Researcher: The target is an archaeal DUF3303 domain-containing protein, possibly a single domain of it. Its site combines helices and strands, and the binder is a 66-residue, three-helix minibinder.

Target sequence: MPELGKVYCMIFAFMIFYRVRPLTEADKKKARTEWERFKKKLSKEVVIVGEYAHIWGTTYNGMIIIESRDLSAFHDFWHMFRETTRWYVPETKTYIAQREE

Starting binder: QIPPVRLADVEAMSEADQEKYFDVVAAAGQRYSELAGDPENELSDDERMDAFHRTVARETQKIMAA

Backbone model:
């Protein structure tokens, strides 16, 4: 992989911490349904590495780790993610990293 | 408005230009992290993310135009 490693080794990680506001049970069900439908339509260049809930030590109560080698695909993901979730996720905080090869 | 850089555009670059591109992304990511970690920063995460992508697109266009 040395001569092709830069393209494949340049995998970016996005650690997206989010806060879900208080929701009714109906809204929780709607949010989950929308999220599951959203995940089925992800670009192949965008990988959900993990979804985590109930984070302690911060005001954020959930986190998603996304990896992608294609920033355009991540850009489209981000906007669709925010459009889908903004009504119940008022705030995120994201850390951007390059994955070590 | 500068369009987002597609993976195909990066793959079409010379190896030297790809290195410049990755340096651009690394610098933009560092700036993003500095803003996100600054308690006095007033931008939302959405605004910082948009700035990140705009910076990458703008600086990459300079690479491709050179």
């Amino acid at each position: 992989m040395p001569e092709l490693g830069k393209v494949y080794c340049m995998i970016f990680a996005f650690m997206i911490f989010y806060r879900v506001r208080p929701l009714t049970e109906a809204d929780k069900k709607k949010a989950r349904t929308e999220w599951e439908r959203f995940k089925k339509k992800l670009s192949k260049e965008v990988v959900i590495v993990g979804e985590y809930a109930h984070i302690w030590g911060t005001t954020y109560n959930g986190m998603i780790i996304i990896e992608s080698r294609d920033l355009s695909a991540f850009h489209d993901f981000w906007h669709m993610f925010r459009e889908t979730t903004r009504w119940y996720v008022p705030e995120t905080k994201t850390y951007i990293a390059q994955r070590e090869e | 408005q500068i369009p987002p850089v597609r993976l195909a555009d990066v793959e079409a670059m010379s190896e030297a230009d790809q290195e410049k591109y990755f340096d651009v992304v690394a610098a933009a990511g560092q700036r993003y992290s500095e803003l996100a970690g600054d308690p006095e920063n007033e931008l939302s995460d959405d605004e910082r993310m948009d700035a990140f992508h705009r910076t990458v697109a703008r600086e990459t266009q300079k690479i491709m135009a050179a």

How do they meet?

Modeller: The structures and the effects of every substitution are computed, not measured. Binder Phe22, Val25, Met49 and Phe52 cover a hydrophobic patch that includes target Phe12, Leu71, Phe74, Trp78 and Ile96, with polar contacts around it. Each variant is compared with the baseline, the best design so far.

Researcher: Is binding better after E11K with D50S, or not?

Modeller: It's predicted to be worse. In the baseline, binder Glu11 forms a salt bridge with target Arg69, and binder Asp50 hydrogen-bonds to target His79. The variant has no reliable placement. Lysine may repel the arginine, but the two substitutions' effects can't be separated.

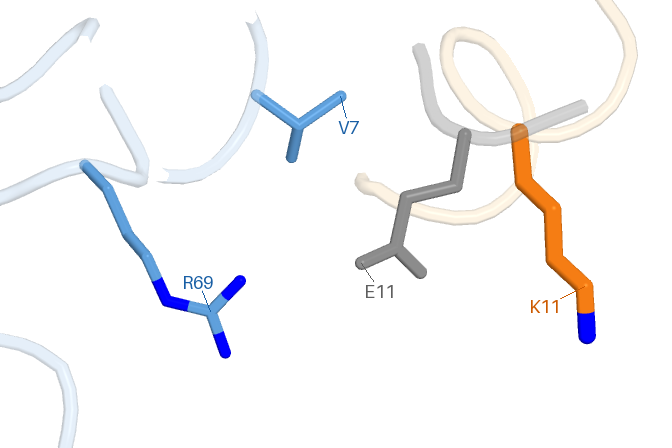
E11K overlaid on the earlier pose near target Val7 and Arg69, with the old side chain gray, the new one orange and target residues blue. Here and below, any dashes link polar atoms that lie close in one sampled model; the description keeps to bonds found in a majority of the models.

Researcher: Does M49Y reduce the binder's hold?

Modeller: No, the predicted hold is about the same, so Met49 stays. Methionine lies against target Phe74, Trp78, Thr94 and Ile96. Tyrosine keeps the aromatic neighbours and hydrogen-bonds to target His75, but leaves the strand, while binder Val25 and Phe52 lose target Leu71. Gains and losses may cancel.

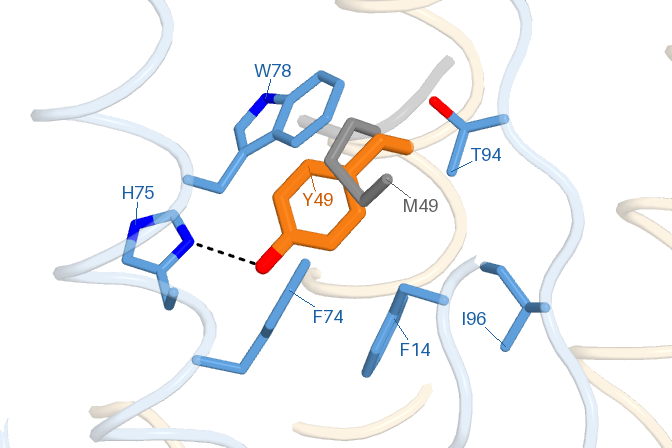
M49Y with target Phe14, Phe74, His75, Trp78, Thr94 and Ile96.

Researcher: Is D45H an upgrade over the baseline?

Modeller: No, it's a large predicted downgrade. Asp45, on binder helix 3, hydrogen-bonds to target Thr92 and Thr94, including the latter's backbone. With histidine, no dependable complex emerges. A bulky ring probably can't reproduce the compact carboxylate's bonds.

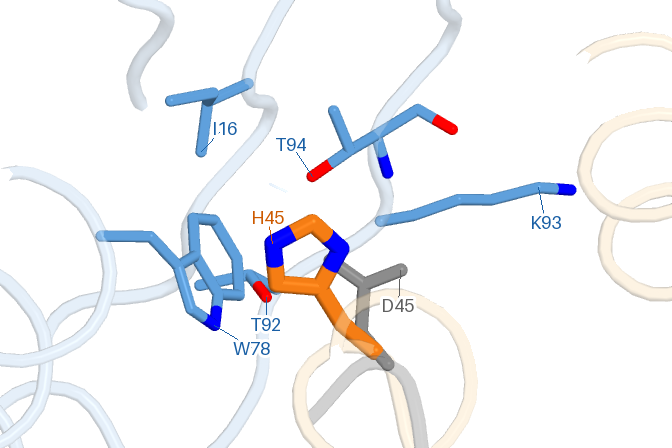
D45H overlaid on the earlier pose near target Trp78, Thr92, Lys93 and Thr94.

Researcher: Is binding better after Y21I?

Modeller: No, it's predicted to be far worse. Tyr21, on binder helix 2, only grazes target Leu71, yet the variant can't be placed with confidence. That light contact doesn't explain the loss.

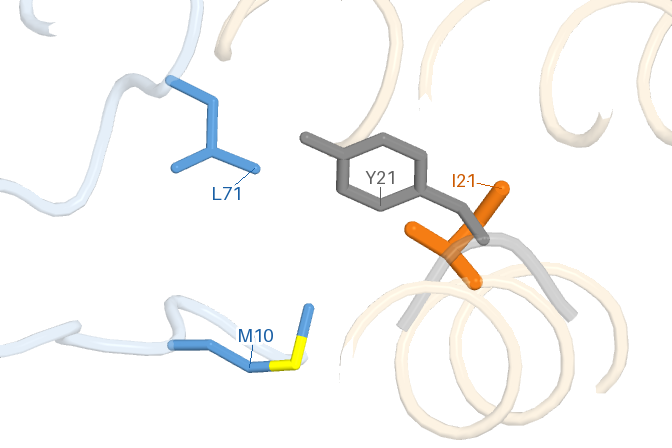
Y21I with target Met10 and Leu71.

Researcher: Does E19M loosen the hold?

Modeller: No, the modelled hold is essentially unaffected. Glu19, on binder helix 2, pairs with target Lys6, whereas methionine finds no lasting partner. That salt bridge seems dispensable, but the starting design remains the baseline.

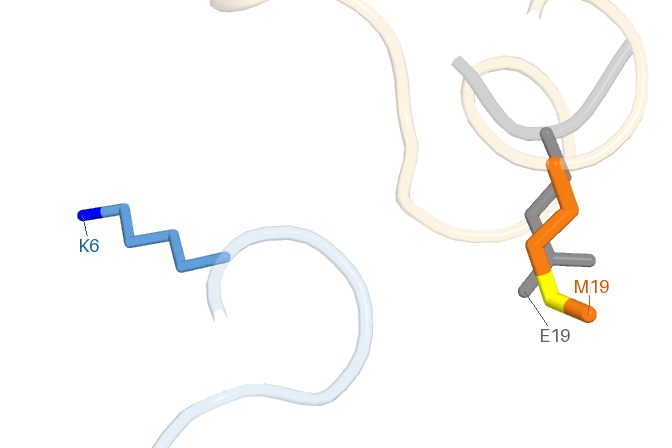
E19M with target Lys6.

Researcher: Is P4S with Y32H an upgrade?

Modeller: Yes, a large predicted upgrade, and both enter the baseline. In the binder's opening loop, Ser4 keeps proline's contact with target Ser72 and adds a hydrogen bond to target His75. Nearby, the backbones of binder Val5 and Leu7 gain bonds to target Ser72 and Asp70, perhaps because the loop is freer without proline.

On binder helix 2, Tyr32 rests against target Thr94 and Ile96. Histidine keeps the Ile96 contact and hydrogen-bonds to the Thr94 backbone, so a smaller polar ring may suit this strand. Neither substitution can be credited alone.

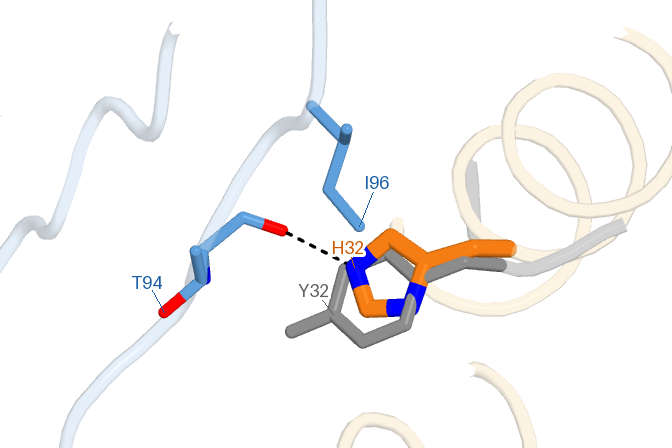
Y32H with target Thr94 and Ile96.

Researcher: Is binding better after D45A, or not?

Modeller: It's predicted to be far worse. Binder Asp45 nestles against target Trp78, Thr92, Lys93 and Thr94, bonding to both threonines. Alanine merely touches Thr92. Since a small side chain also does badly, the missing hydrogen bonds are a likelier cause than crowding alone.

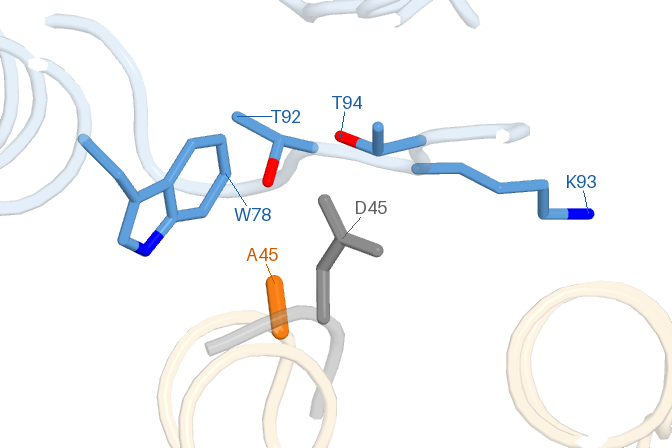
D45A with target Trp78, Thr92, Lys93 and Thr94.

Researcher: Does V25F weaken the hold?

Modeller: No, the computed hold is about level, so Val25 stays on binder helix 2. Valine contacts target Phe12 and Leu71, and phenylalanine also reaches Ile96. Binder helix 3 gains some packing, though its Asp45 loses target Trp78. The patch apparently accepts extra bulk without rewarding it.

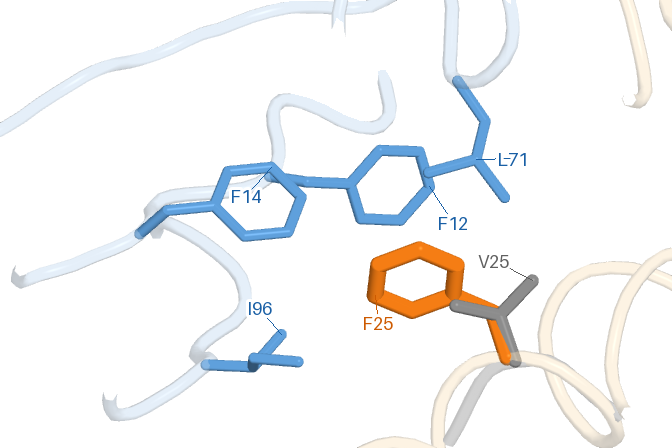
V25F with target Phe12, Phe14, Leu71 and Ile96.

Researcher: Is E15N an upgrade over the baseline?

Modeller: No, it's a steep predicted downgrade, with no trustworthy bound arrangement. Glu15, on binder helix 2, has no persistent target contact, so the contacts leave this unexplained.

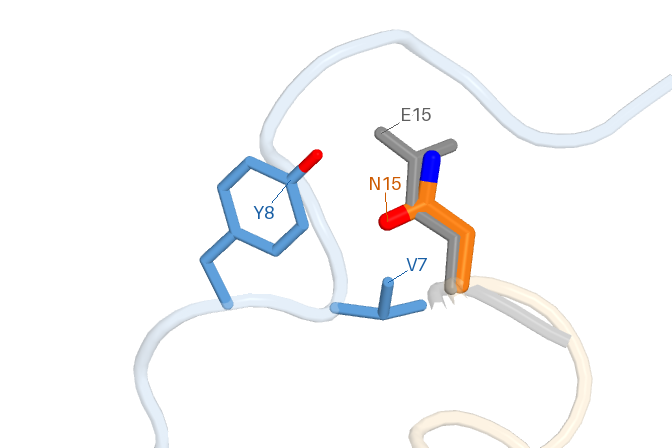
E15N overlaid on the earlier pose near target Val7 and Tyr8.

Researcher: Is binding better after G37D?

Modeller: Better, yes, in the prediction, and Asp37 joins the baseline. The glycine, on binder helix 2, has no stable contact with the target. Aspartate forms a salt bridge with target Lys93, and both touches and hydrogen-bonds to target Tyr95. Its carboxylate plausibly complements that positive charge and hydroxyl, extending the interface along the strand.

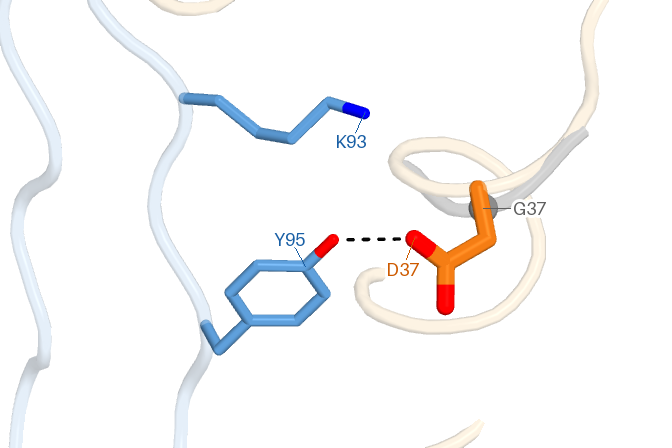
G37D with target Lys93 and Tyr95.

Researcher: Does D37P reduce the hold?

Modeller: Yes, the predicted hold drops sharply. Proline gives up aspartate's links to target Lys93 and Tyr95, and binder Ala36 loses its backbone bond to that lysine. Lacking an amide hydrogen, proline may also distort the helix.

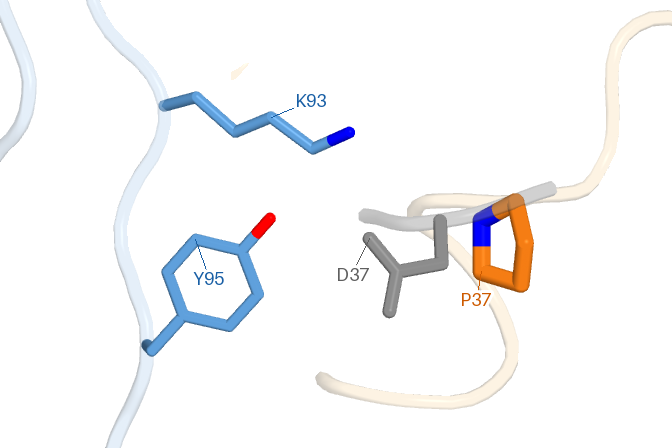
D37P with target Lys93 and Tyr95.

Researcher: Is H53F an upgrade?

Modeller: No, it's a predicted sideways move, and isn't kept. His53, on binder helix 3, sits against target Leu71 and His75. Phenylalanine adds target Phe74 and Trp78, but binder Val5 loses its bond to target Ser72, and binder Asp45 loses target Trp78. The extra aromatic packing may only offset those losses.

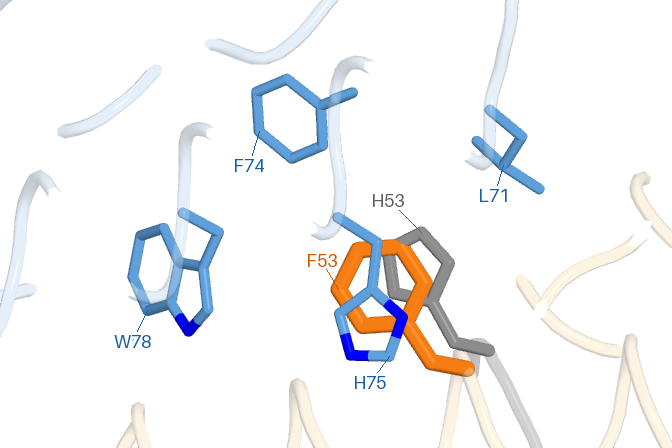
H53F with target Leu71, Phe74, His75 and Trp78.

Researcher: Is binding better after S33N, or not?

Modeller: It's predicted to be better, and Asn33 is carried forward. Ser33, on binder helix 2, only brushes target Tyr95 and Ile96. Asparagine lies against that tyrosine and hydrogen-bonds to the isoleucine's backbone. Its longer amide side chain probably spans a gap that serine can't.

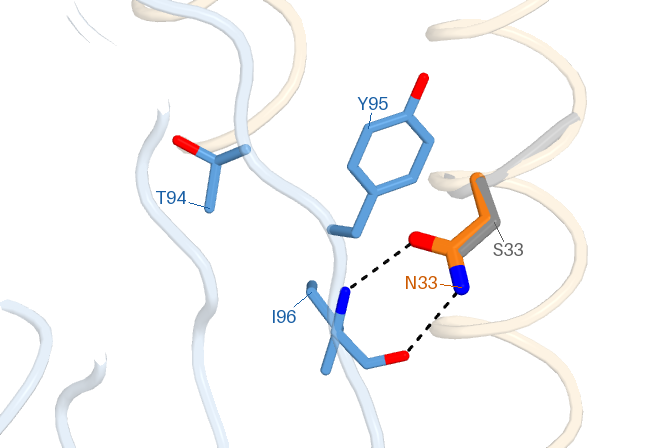
S33N with target Thr94, Tyr95 and Ile96.

Researcher: Does D45T weaken the hold?

Modeller: Yes, the expected hold is greatly reduced, and the binder's position becomes uncertain. Threonine can form hydrogen bonds, but it is neutral, branched and shorter in reach. It probably can't replace aspartate's network with target Thr92 and Thr94, consistent with the histidine and alanine results.

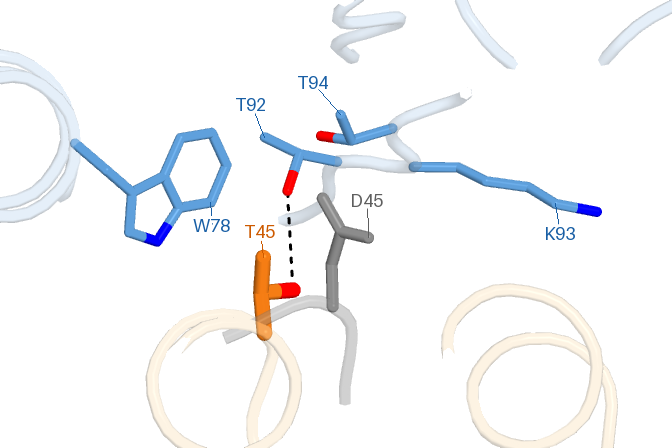
D45T with target Trp78, Thr92, Lys93 and Thr94.

Researcher: Is H32W with D46E an upgrade?

Modeller: No, it's a predicted downgrade. Binder His32 bonds to the target's Thr94 backbone and touches its Ile96, whereas tryptophan makes no consistent contact. On binder helix 3, Glu46 keeps aspartate's salt bridge with target Arg82 but shifts its packing from that arginine to target Trp78. The lost strand bond is a plausible cause, though neither substitution is isolated.

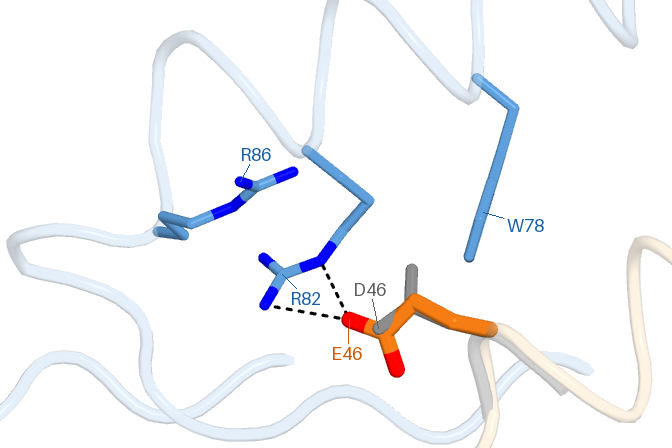
D46E with target Trp78, Arg82 and Arg86.

Researcher: With Asn33 in the baseline, does H53F reduce the hold?

Modeller: No, the predicted hold is about the same, so His53 stays. Phenylalanine keeps target His75 and trades target Leu71 for Phe74 and Trp78. Meanwhile, binder Val5 and Arg6 lose their contacts with target Ser72, and binder Leu7 loses its bond to target Asp70. Again, added packing seems to come at a cost near the binder's N-terminus.

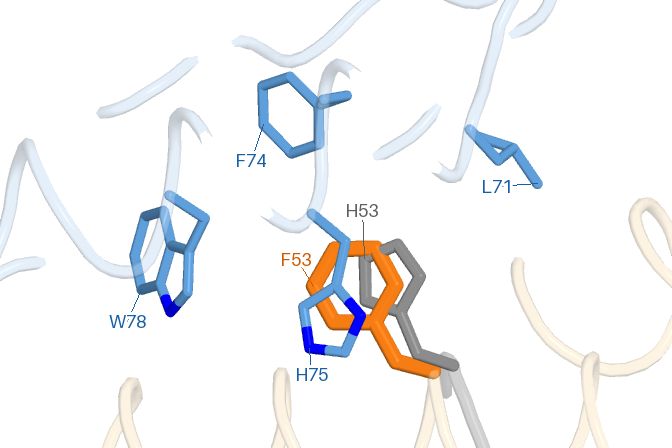
H53F with target Leu71, Phe74, His75 and Trp78.

Researcher: Which design is best overall?

Modeller: The one carrying P4S, Y32H, S33N and G37D. It is predicted to bind far better than the start, with a confidently modelled interface.

Final binder: QIPSVRLADVEAMSEADQEKYFDVVAAAGQRHNELADDPENELSDDERMDAFHRTVARETQKIMAA

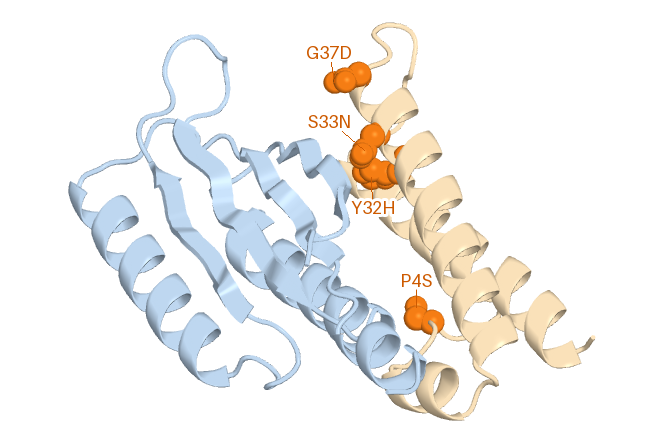
The final complex, with the target pale blue, the binder pale orange and side chains that differ from the start as orange spheres.

Researcher: What does this target want from a binder?

Modeller: The predictions favor polar partners along the target strand from Thr92 to Ile96. On the binder, that means aspartate at 45 for the threonines, asparagine at 33 for the backbone, and aspartate at 37 for target Tyr95, although its salt bridge is absent from the final model. They also favor binder Ser4 and His32, supported as a pair, which bond to target His75 and the strand backbone respectively.

Hydrophobic side chains at binder positions 22, 25, 49 and 52 cover the nonpolar patch, and an acid at 46 meets target Arg82. Larger aromatics at binder positions 25, 49 or 53 bring no predicted gain. The predictions argue against replacing binder Asp45, putting proline at 37, or introducing E11K with D50S or H32W with D46E. They also favor keeping binder Glu15 and Tyr21, despite how little those residues touch the target.